Target, a Sel1 repeat family protein from Pseudomonadota: MRYIFAVTIISLLCFSGHARAADMMEQSSIYQANEHYNMGLQYYLGQGVERNYNEAVRHWHISAEEGHMDSQFMLGDMYYHGRGVEKDRRKSYAWFDTAAKQGFAQAGPARDKVVGQMDSLSLGQARLLAKEYFQKYAKP

Starting antibody Fv, numbered sequentially along each chain: VH: QVKLVQSGAEVKKPGASVKVSCKASGYTFTDYDMAWVRQAPGQGLEWIGEIDPEDGETNYAQKFQGRATMTADTSTSTVYMELSSLRSEDTAVYYCARGVFHGILFDVWGQGTTVTVSS VL: DIQMTQSPSSLSASVGDRVTITCQASQDLSKRLNWYQQKPGKAPKLLIYYSSLLYSGVPSRFSGSGSGTDYTFTISSLQPEDIATYYCQQAASYTRTFGGGTKVEIK

Predicted structure:
């Protein structure tokens, strides 16, 4: 009974260890995405570093591609204005749409503003790109 | 040096309008939203709305829809907020504040403009 | 509009005390919550943004935490110059709203 009990405990601990490791890996990924979001804000505002929009975009791409909706919104804004990247209405739309579908309240109106600045062909391309971005980068 | 400088104090009668200005310097004016926040005597902060100086698009709190009008003059880097049909309850200090990321945070504030509405 | 319930409305503490202020939102903010300090007769100053990020030049005794609907602002060791009213502000919706404020005084 002690030997069987010890084997059972070890099996439960191994299973629990795999579940805890998976949870810890997910928490680490969320932490890394949040850290890149924060670094993007710091470069955008010049907080403790010299202001640099290219560095802000670089960090926000890392976090946005991990599903971070606030970073997706920031990229939408950066592509809209051409800050740290070349202006691109289609990418702006796609990032705003992805953030909006994940529940970022300001992203819907921002996306709709971009719509008003595209012809029907560009909007069609933007909508296809937005479907691709949502499939790749949204984390429900 | 990022700076927001507001117009001077105003005294108005009920039913009048007031127009407060906020001149920005030390940054690219069209890169940031400008918000207006007021504070009645002894009271907390109340968001009125915001303007995007790049295209003039505005967003107002429901309470101020139809009474508040915000405009931006990019040639002078100045935002204006006009509040119409003034009542005694509109007596407050009115602040402009620079909004980052469509007004998610307000990192620089003007000195405030006291508006007094009295008979 | 998102309702922000800030507690307490006022407090008194001694120099060196740990001070804690809370904000509760009527819905999930997903960390889109900022903290401002306002000294008498002055404009508000941003202290903390995105729940926990310290604005440049803000002393490290100020901190923020929280997620979802519940957020906390802490002064780890109260100083005389910290006498002010503190406000939380949500940025999760179009209409931004502030908490009612917490007036902090020295005993």
């Amino acid at each position: 009974m002690r030997y069987i009990f010890a084997v059972t405990i070890i099996s439960l601990l191994c299973f629990s260890g795999h579940a805890r490791a998976a949870d810890m890996m997910e928490q680490s990924s969320i932490y890394q995405a949040n850290e890149h979001y924060n670094m993007g804000l710091q470069y955008y505002l010049g907080q403790g570093v010299e202001r640099n929009y290219n560095e802000a975009v670089r960090h926000w791409h890392i976090s946005a591609e991990e599903g971070h909706m606030d970073s997706q919104f920031m990229l939408g804004d950066m592509y809209y204005h051409g800050r740290g990247v070349e202006k691109d209405r289609r990418k702006s739309y796609a990032w705003f749409d992805t953030a909006a579908k994940q529940g970022f309240a300001q992203a819907g109106p921002a996306r709709d503003k971009v719509v008003g600045q595209m012809d029907s062909l560009s909007l069609g391309q933007a909508r296809l790109l937005a479907k691709e971005y949502f499939q790749k980068y949204a984390k429900p | 040096q990022v700076k927001l400088v507001q117009s001077g104090a105003e005294v108005k009668k009920p039913g009048a309008s007031v127009k407060v200005s906020c001149k920005a310097s030390g940054y690219t004016f069209t890169d940031y939203d400008m918000a207006w926040v007021r504070q009645a005597p002894g009271q907390g902060l109340e968001w009125i709305g915001e303007i995007d100086p790049e295209d003039g698009e505005t967003n107002y709190a429901q309470k101020f829809q139809g009474r508040a009008t915000m405009t931006a003059d990019t040639s002078t880097s100045t935002v204006y907020m006009e509040l119409s049909s003034l009542r005694s309850e509109d007596t407050a200090v009115y602040y402009c504040a620079r909004g980052v990321f469509h007004g998610i945070l307000f990192d620089v504030w003007g000195q405030g403009t006291t508006v007094t509405v009295s008979s | 509009d998102i309702q922000m319930t800030q507690s307490p409305s006022s407090l008194s503490a001694s120099v060196g005390d740990r001070v804690t202020i809370t904000c509760q939102a009527s819905q999930d903010l997903s960390k889109r919550l900022n903290w401002y300090q306002q000294k008498p007769g002055k404009a508000p100053k941003l202290l903390i943004y995105y729940s926990s990020l310290l604005y440049s030049g803000v002393p490290s005794r100020f901190s923020g935490s929280g997620s979802g609907t519940d957020y906390t602002f802490t002064i780890s060791s109260l100083q005389p110059e910290d006498i002010a009213t503190y406000y939380c502000q949500q940025a999760a919706s179009y209409t931004r709203t502030f908490g009612g404020g917490t007036k902090v005084e020295i005993k």

All structures and effects on binding described here were computed rather than measured.

## Trial 1: VH position 100

VH Val100Ala, in CDR-H3, left predicted binding unchanged. Valine had packed against target Tyr44 and Leu45, which the smaller alanine only grazed, and VH Ile104 lost its packing on target Phe104. These contacts apparently mattered little, and the starting design remained the incumbent.

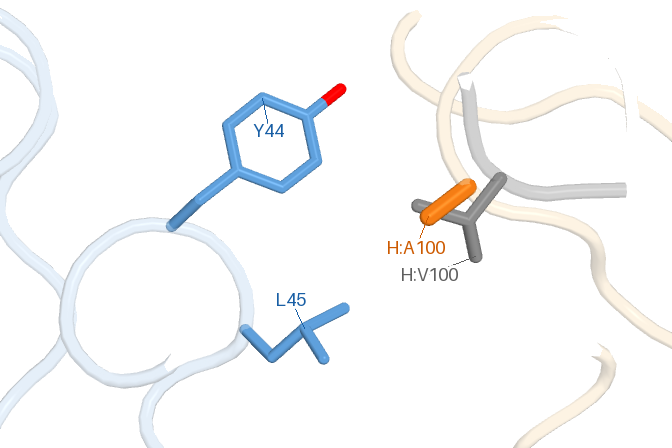
VH Val100Ala beside target Tyr44 and Leu45, with the old side chain in gray, the new one in orange and target residues in blue. These views use one predicted model apiece and draw its polar contacts as dashes; the text counts only contacts that most of the models share.

## Trial 2: VH position 57

Predicted binding was improved by VH Glu57Lys in CDR-H2, which was carried forward. Glutamate had only brushed target Lys113, and lysine made no lasting contact. Nearby, VH Glu54 traded its hydrogen bond to target His81 for one to Tyr80 and packed against Tyr80 and Lys113. VH Asp31 lost a hydrogen bond to target Tyr53, and VH Tyr32 its packing on target Tyr44. The benefit was probably indirect, perhaps from easing charge repulsion within a very acidic loop.

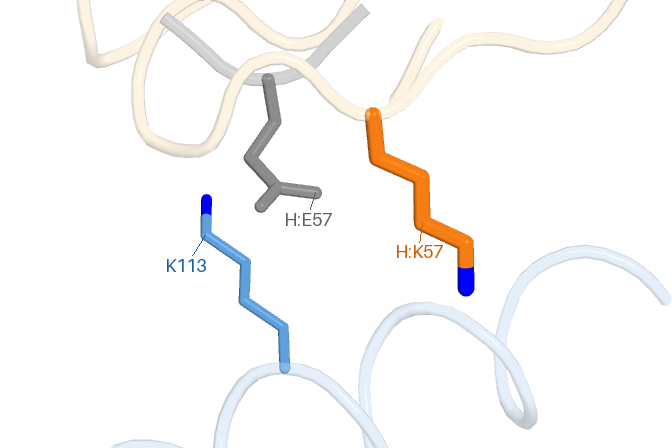
VH Glu57Lys with target Lys113.

## Trial 3: VL position 94

VL Tyr94Val, in CDR-L3, was predicted to be neutral and was not kept. Tyrosine had rested on target Pro109, whereas the shorter valine only skimmed target Ala105 and Gln106. Elsewhere, VH Asp31 gained packing on target His81. The aromatic ring seemed dispensable.

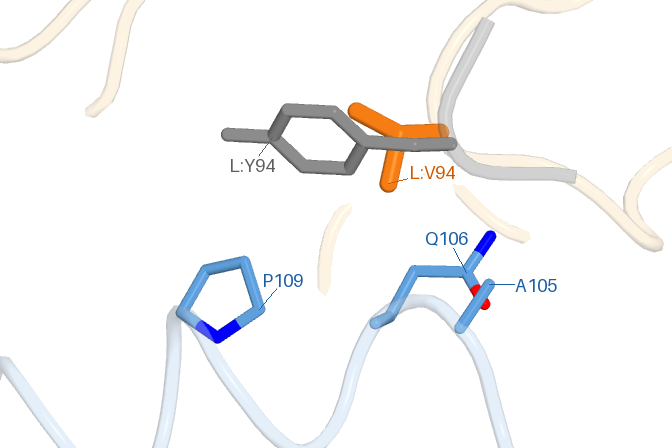
VL Tyr94Val with target Ala105, Gln106 and Pro109.

## Trial 4: VL position 91

With VL Ala91Ile in CDR-L3, predicted binding was unchanged, so alanine stayed. A marginal contact with target Gln106 became a hydrogen bond, but through the backbone, which needs no particular side chain. VH Phe101 exchanged packing on target Leu41 for Trp60 and Asp77, and VL Tyr49 picked up target Gln47, with no net computed benefit.

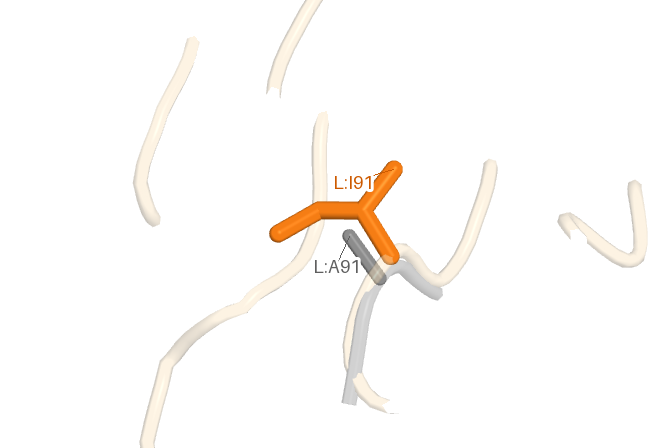
VL Ala91Ile, with no target residue near enough to be drawn.

## Trial 5: VH position 52

The CDR-H2 charge reversal VH Asp52Lys was predicted to be neutral, and the incumbent stood. Aspartate had formed a salt bridge with target Lys113, while lysine found no steady partner. VH Glu54 moved from target Tyr80 and Lys113 back to His81, and VH Asp31 regained its hydrogen bond to target Tyr53. This rearrangement may have offset the lost bridge.

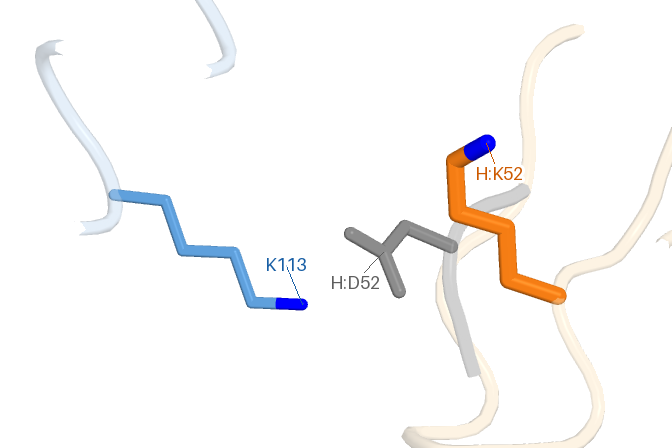
VH Asp52Lys with target Lys113.

## Trial 6: VH position 52

VH Asp52Asn was computed to be unfavorable and was discarded. Asparagine has nearly the shape of aspartate but no charge, and the salt bridge to target Lys113 faded to a glancing contact. VH Asp55 took up a bridge to that lysine, while VH Glu54 stopped packing on it. Charge loss alone cannot explain the result, since lysine had been tolerated here; the difference may lie in how the loop resettled.

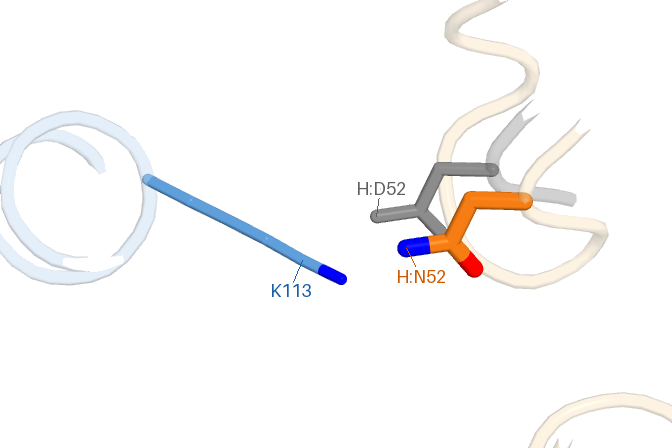
VH Asp52Asn with target Lys113.

## Trial 7: VL position 56

Predicted binding was unchanged by VL Ser56Leu in CDR-L2, and serine was retained. Its backbone had hydrogen-bonded to Gln47 in a target loop, a residue that leucine scarcely reached. Neither that bond nor a larger nonpolar side chain appeared to count for much.

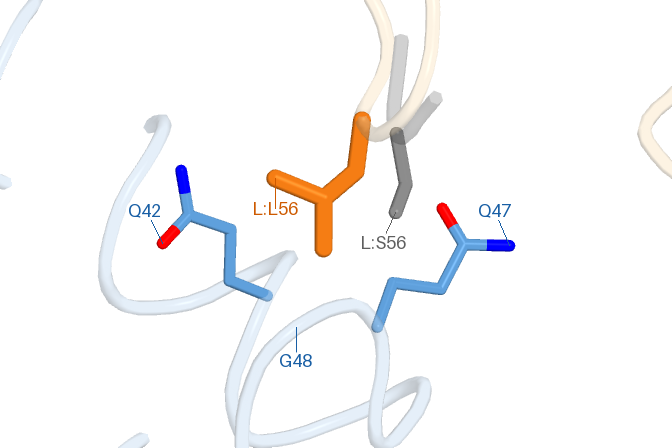
VL Ser56Leu with target Gln42, Gln47 and Gly48, the old binder superimposed on the new pose.

## Trial 8: VL position 94

VL Tyr94Leu was predicted to be beneficial and joined the incumbent. Where tyrosine had packed only on target Pro109, leucine packed on Ala105, Gln106 and Pro109, although VL Tyr55 lost its packing on target Gln47. Leucine extends one carbon further than valine and is less bulky than tyrosine, which probably let it fit this largely nonpolar stretch of helix better than either.

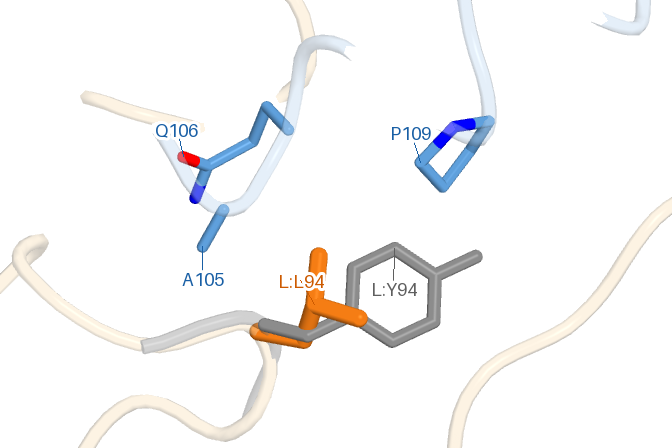
VL Tyr94Leu with target Ala105, Gln106 and Pro109.

## Trial 9: VH position 52

VH Asp52Gln reduced predicted binding, so aspartate stayed. The salt bridge to target Lys113 became a hydrogen bond, and VL Tyr55 regained packing on target Gln47. A neutral amide is generally a weaker partner for lysine than a carboxylate, which fits both glutamine and asparagine, though it leaves the tolerance of Asp52Lys unexplained.

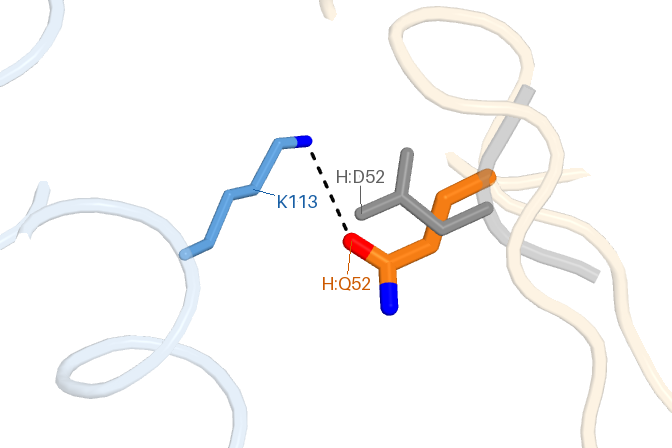
VH Asp52Gln with target Lys113.

## Trial 10: VL position 32

The CDR-L1 mutation VL Arg32Lys was predicted to be neutral and was not adopted. Like arginine, lysine formed a salt bridge with target Asp70 and packed on target Phe104, suggesting that either long, positive side chain can serve. New contacts from VL Tyr50, Tyr55 and Ala91 to target Asn34, Gln47 and Gln106, respectively, brought no computed advantage.

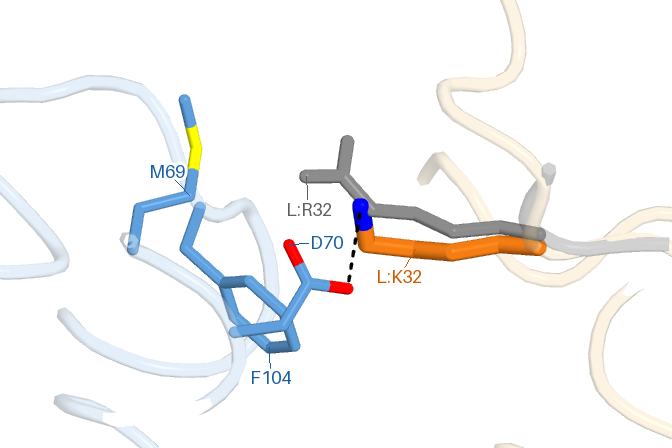
VL Arg32Lys with target Met69, Asp70 and Phe104.

## Trial 11: VL position 94

Predicted binding was reduced by VL Leu94His, and leucine was kept. Its packing on target Ala105, Gln106 and Pro109 shrank to a faint touch on Ala105. VL Ala91 gained a backbone hydrogen bond to target Gln106, evidently too little to compensate. A flat, polar ring seemed a poorer match for this patch than leucine's aliphatic side chain.

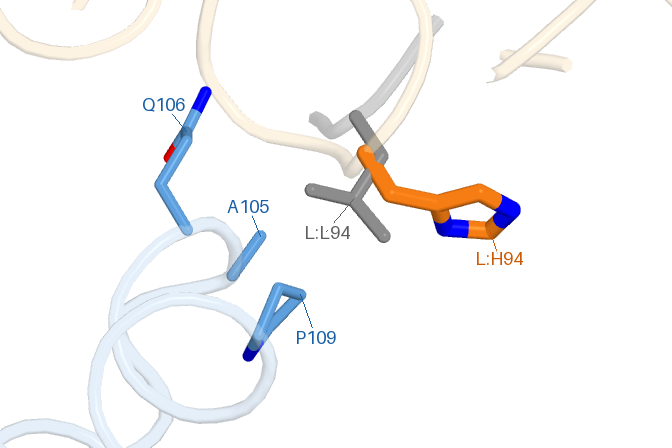
VL Leu94His with target Ala105, Gln106 and Pro109.

## Trial 12: VH position 55

VH Asp55Asn, in CDR-H2, was computed to be favorable and gave a new incumbent. Both residues made only marginal contact with target Lys113, and nothing shifted elsewhere, so the contacts do not explain the gain. Like Glu57Lys, it removed a negative charge near VH Asp52 and Glu54, possibly relieving repulsion in the loop.

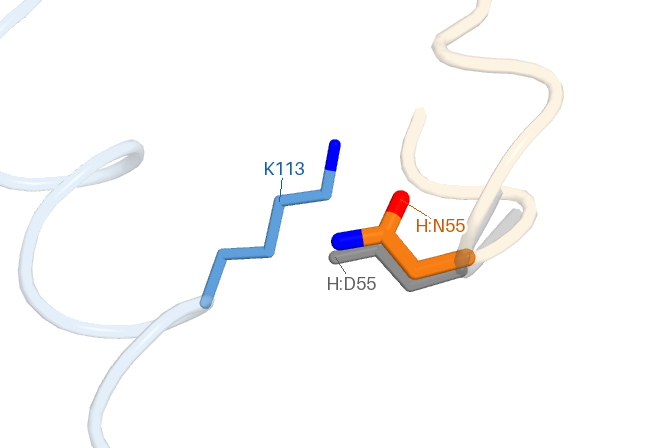
VH Asp55Asn with target Lys113.

## Trial 13: VH position 104

VH Ile104Leu, in CDR-H3, improved predicted binding and was carried forward. In the incumbent, isoleucine had packed only on target Phe104, while leucine also reached target Phe73 and Gln106. The two side chains are equal in size, but leucine branches further from the backbone, which probably suited it to this aromatic surface.

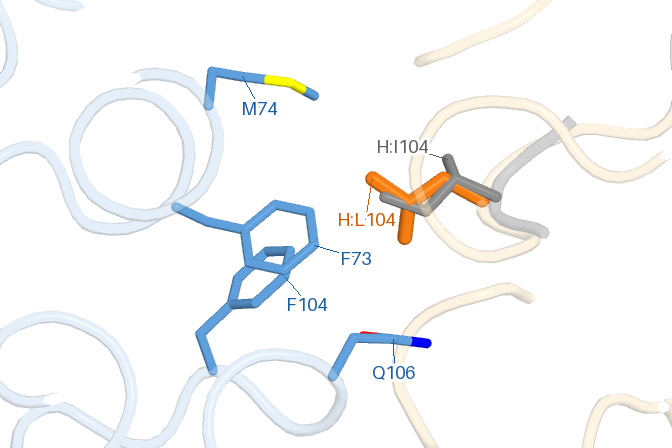
VH Ile104Leu with target Phe73, Met74, Phe104 and Gln106.

## Trial 14: VL position 96

Predicted binding was unchanged with VL Arg96Lys in CDR-L3, and the incumbent stood. Both side chains merely grazed target Gln106. VL Ser93 lost its backbone hydrogen bond to that glutamine at no evident cost.

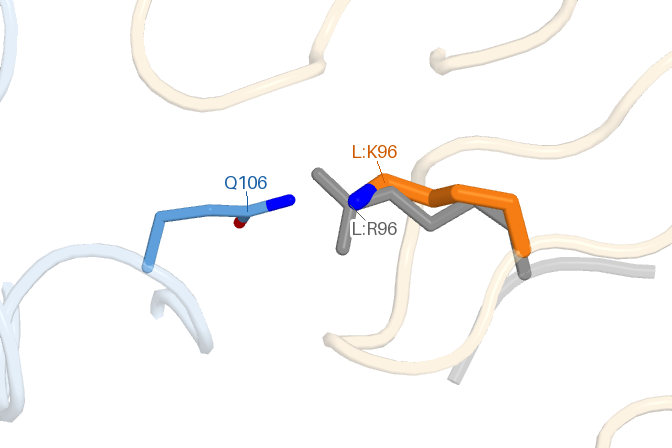
VL Arg96Lys with target Gln106.

## Trial 15: VL position 95

VL Thr95Ile, also in CDR-L3, was predicted to be neutral and was set aside. Neither residue held a contact with the target, so the added nonpolar bulk had no target surface to cover. The backbone hydrogen bond from VL Ser93 to target Gln106 again disappeared without apparent penalty.

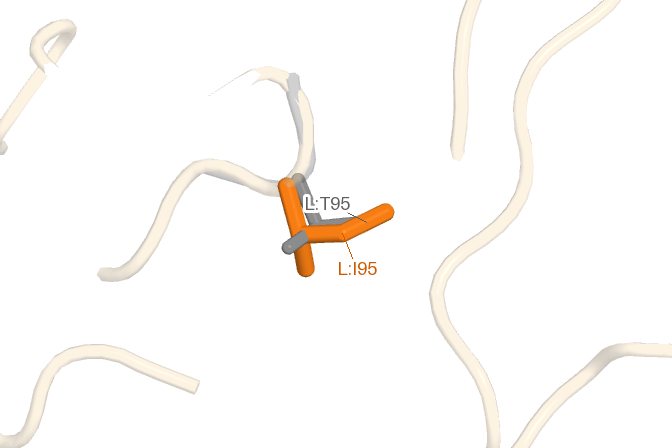
VL Thr95Ile, with no target residue within drawing range.

## Trial 16: VH position 31

In CDR-H1, VH Asp31Val was predicted to be deleterious and was dropped. Aspartate had made a hydrogen bond to target His81 and a salt bridge with target Arg83. Valine's side chain can make neither and only packed on His81, probably a poor exchange at this polar, basic site.

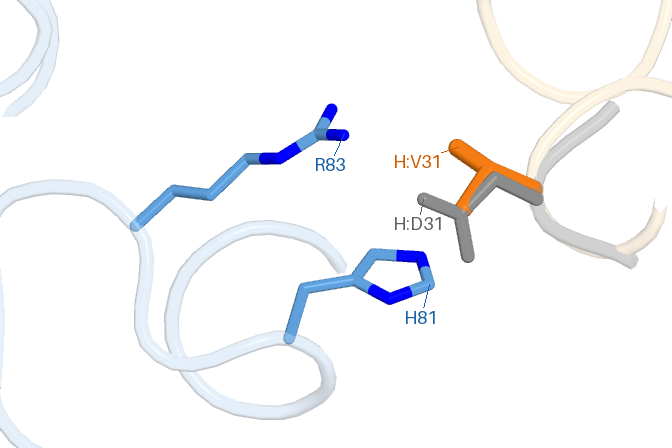
VH Asp31Val with target His81 and Arg83.

## Trial 17: VH position 101

VH Phe101Ile, in CDR-H3, left predicted binding unchanged, and phenylalanine stayed. The ring had packed on target Leu41, Tyr44, Leu45 and Met74. Isoleucine kept only Tyr44 and Met74, and VH Leu104 lost its packing on target Phe73. A smaller hydrophobic residue seemed sufficient, though the contacts do not show why these losses were tolerated.

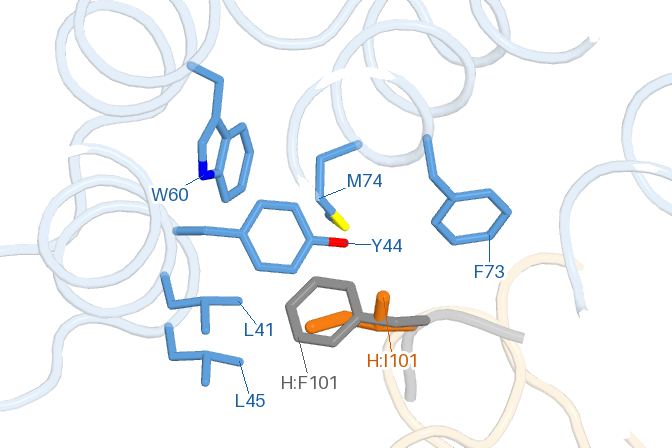
VH Phe101Ile with target Leu41, Tyr44, Leu45, Trp60, Phe73 and Met74.

## Final design

The best design combined VH Asp55Asn + Glu57Lys + Ile104Leu with VL Tyr94Leu. Its predicted binding was greatly improved over the start, and its interface was modelled with confidence.

Final sequence: VH: QVKLVQSGAEVKKPGASVKVSCKASGYTFTDYDMAWVRQAPGQGLEWIGEIDPENGKTNYAQKFQGRATMTADTSTSTVYMELSSLRSEDTAVYYCARGVFHGLLFDVWGQGTTVTVSS VL: DIQMTQSPSSLSASVGDRVTITCQASQDLSKRLNWYQQKPGKAPKLLIYYSSLLYSGVPSRFSGSGSGTDYTFTISSLQPEDIATYYCQQAASLTRTFGGGTKVEIK

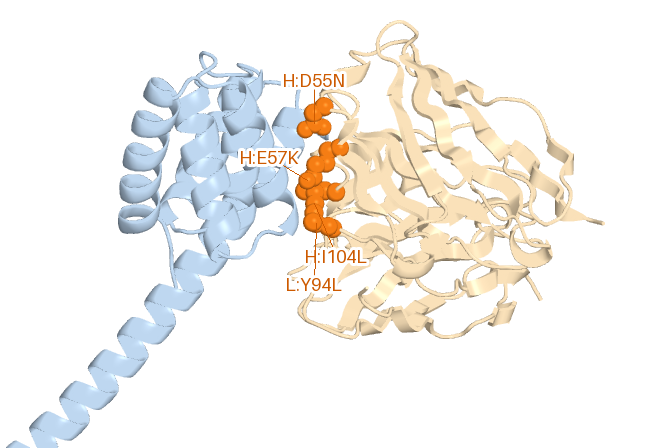
The whole final complex, with the target in pale blue, the binder in pale orange and the side chains that differ from the start as orange spheres.

## What the target wants from a binder

The predictions favor well-fitted aliphatic side chains in two places: leucine at VH 104 against target Phe73, Phe104 and Gln106, and leucine at VL 94 against target Ala105, Gln106 and Pro109. Shape seemed to matter, since isoleucine at the former and tyrosine, valine or histidine at the latter fared less well. At VH 101, facing target Tyr44 and Met74, either phenylalanine or isoleucine served.

They also favor charges with a clear partner: VH Asp31 for target His81 and Arg83, VH Asp52 and Glu54 for target Lys113, and arginine or lysine at VL 32 for target Asp70. Valine at VH 31 and amides at VH 52 are best avoided, although lysine at VH 52 was tolerated. At VH 55 and 57, asparagine and lysine, respectively, were preferred to acids that scarcely engaged the target.

The modelled interface also included VH His102, hydrogen-bonded to target Asp77, and VL Tyr49, Tyr50 and Leu53 along the target helix from Asn34 to Leu45. These and VH Glu54 were never mutated, so their importance is inferred from contacts alone. The mutations tried at VH 100 and VL 56, 91, 95 and 96 offered no predicted gain.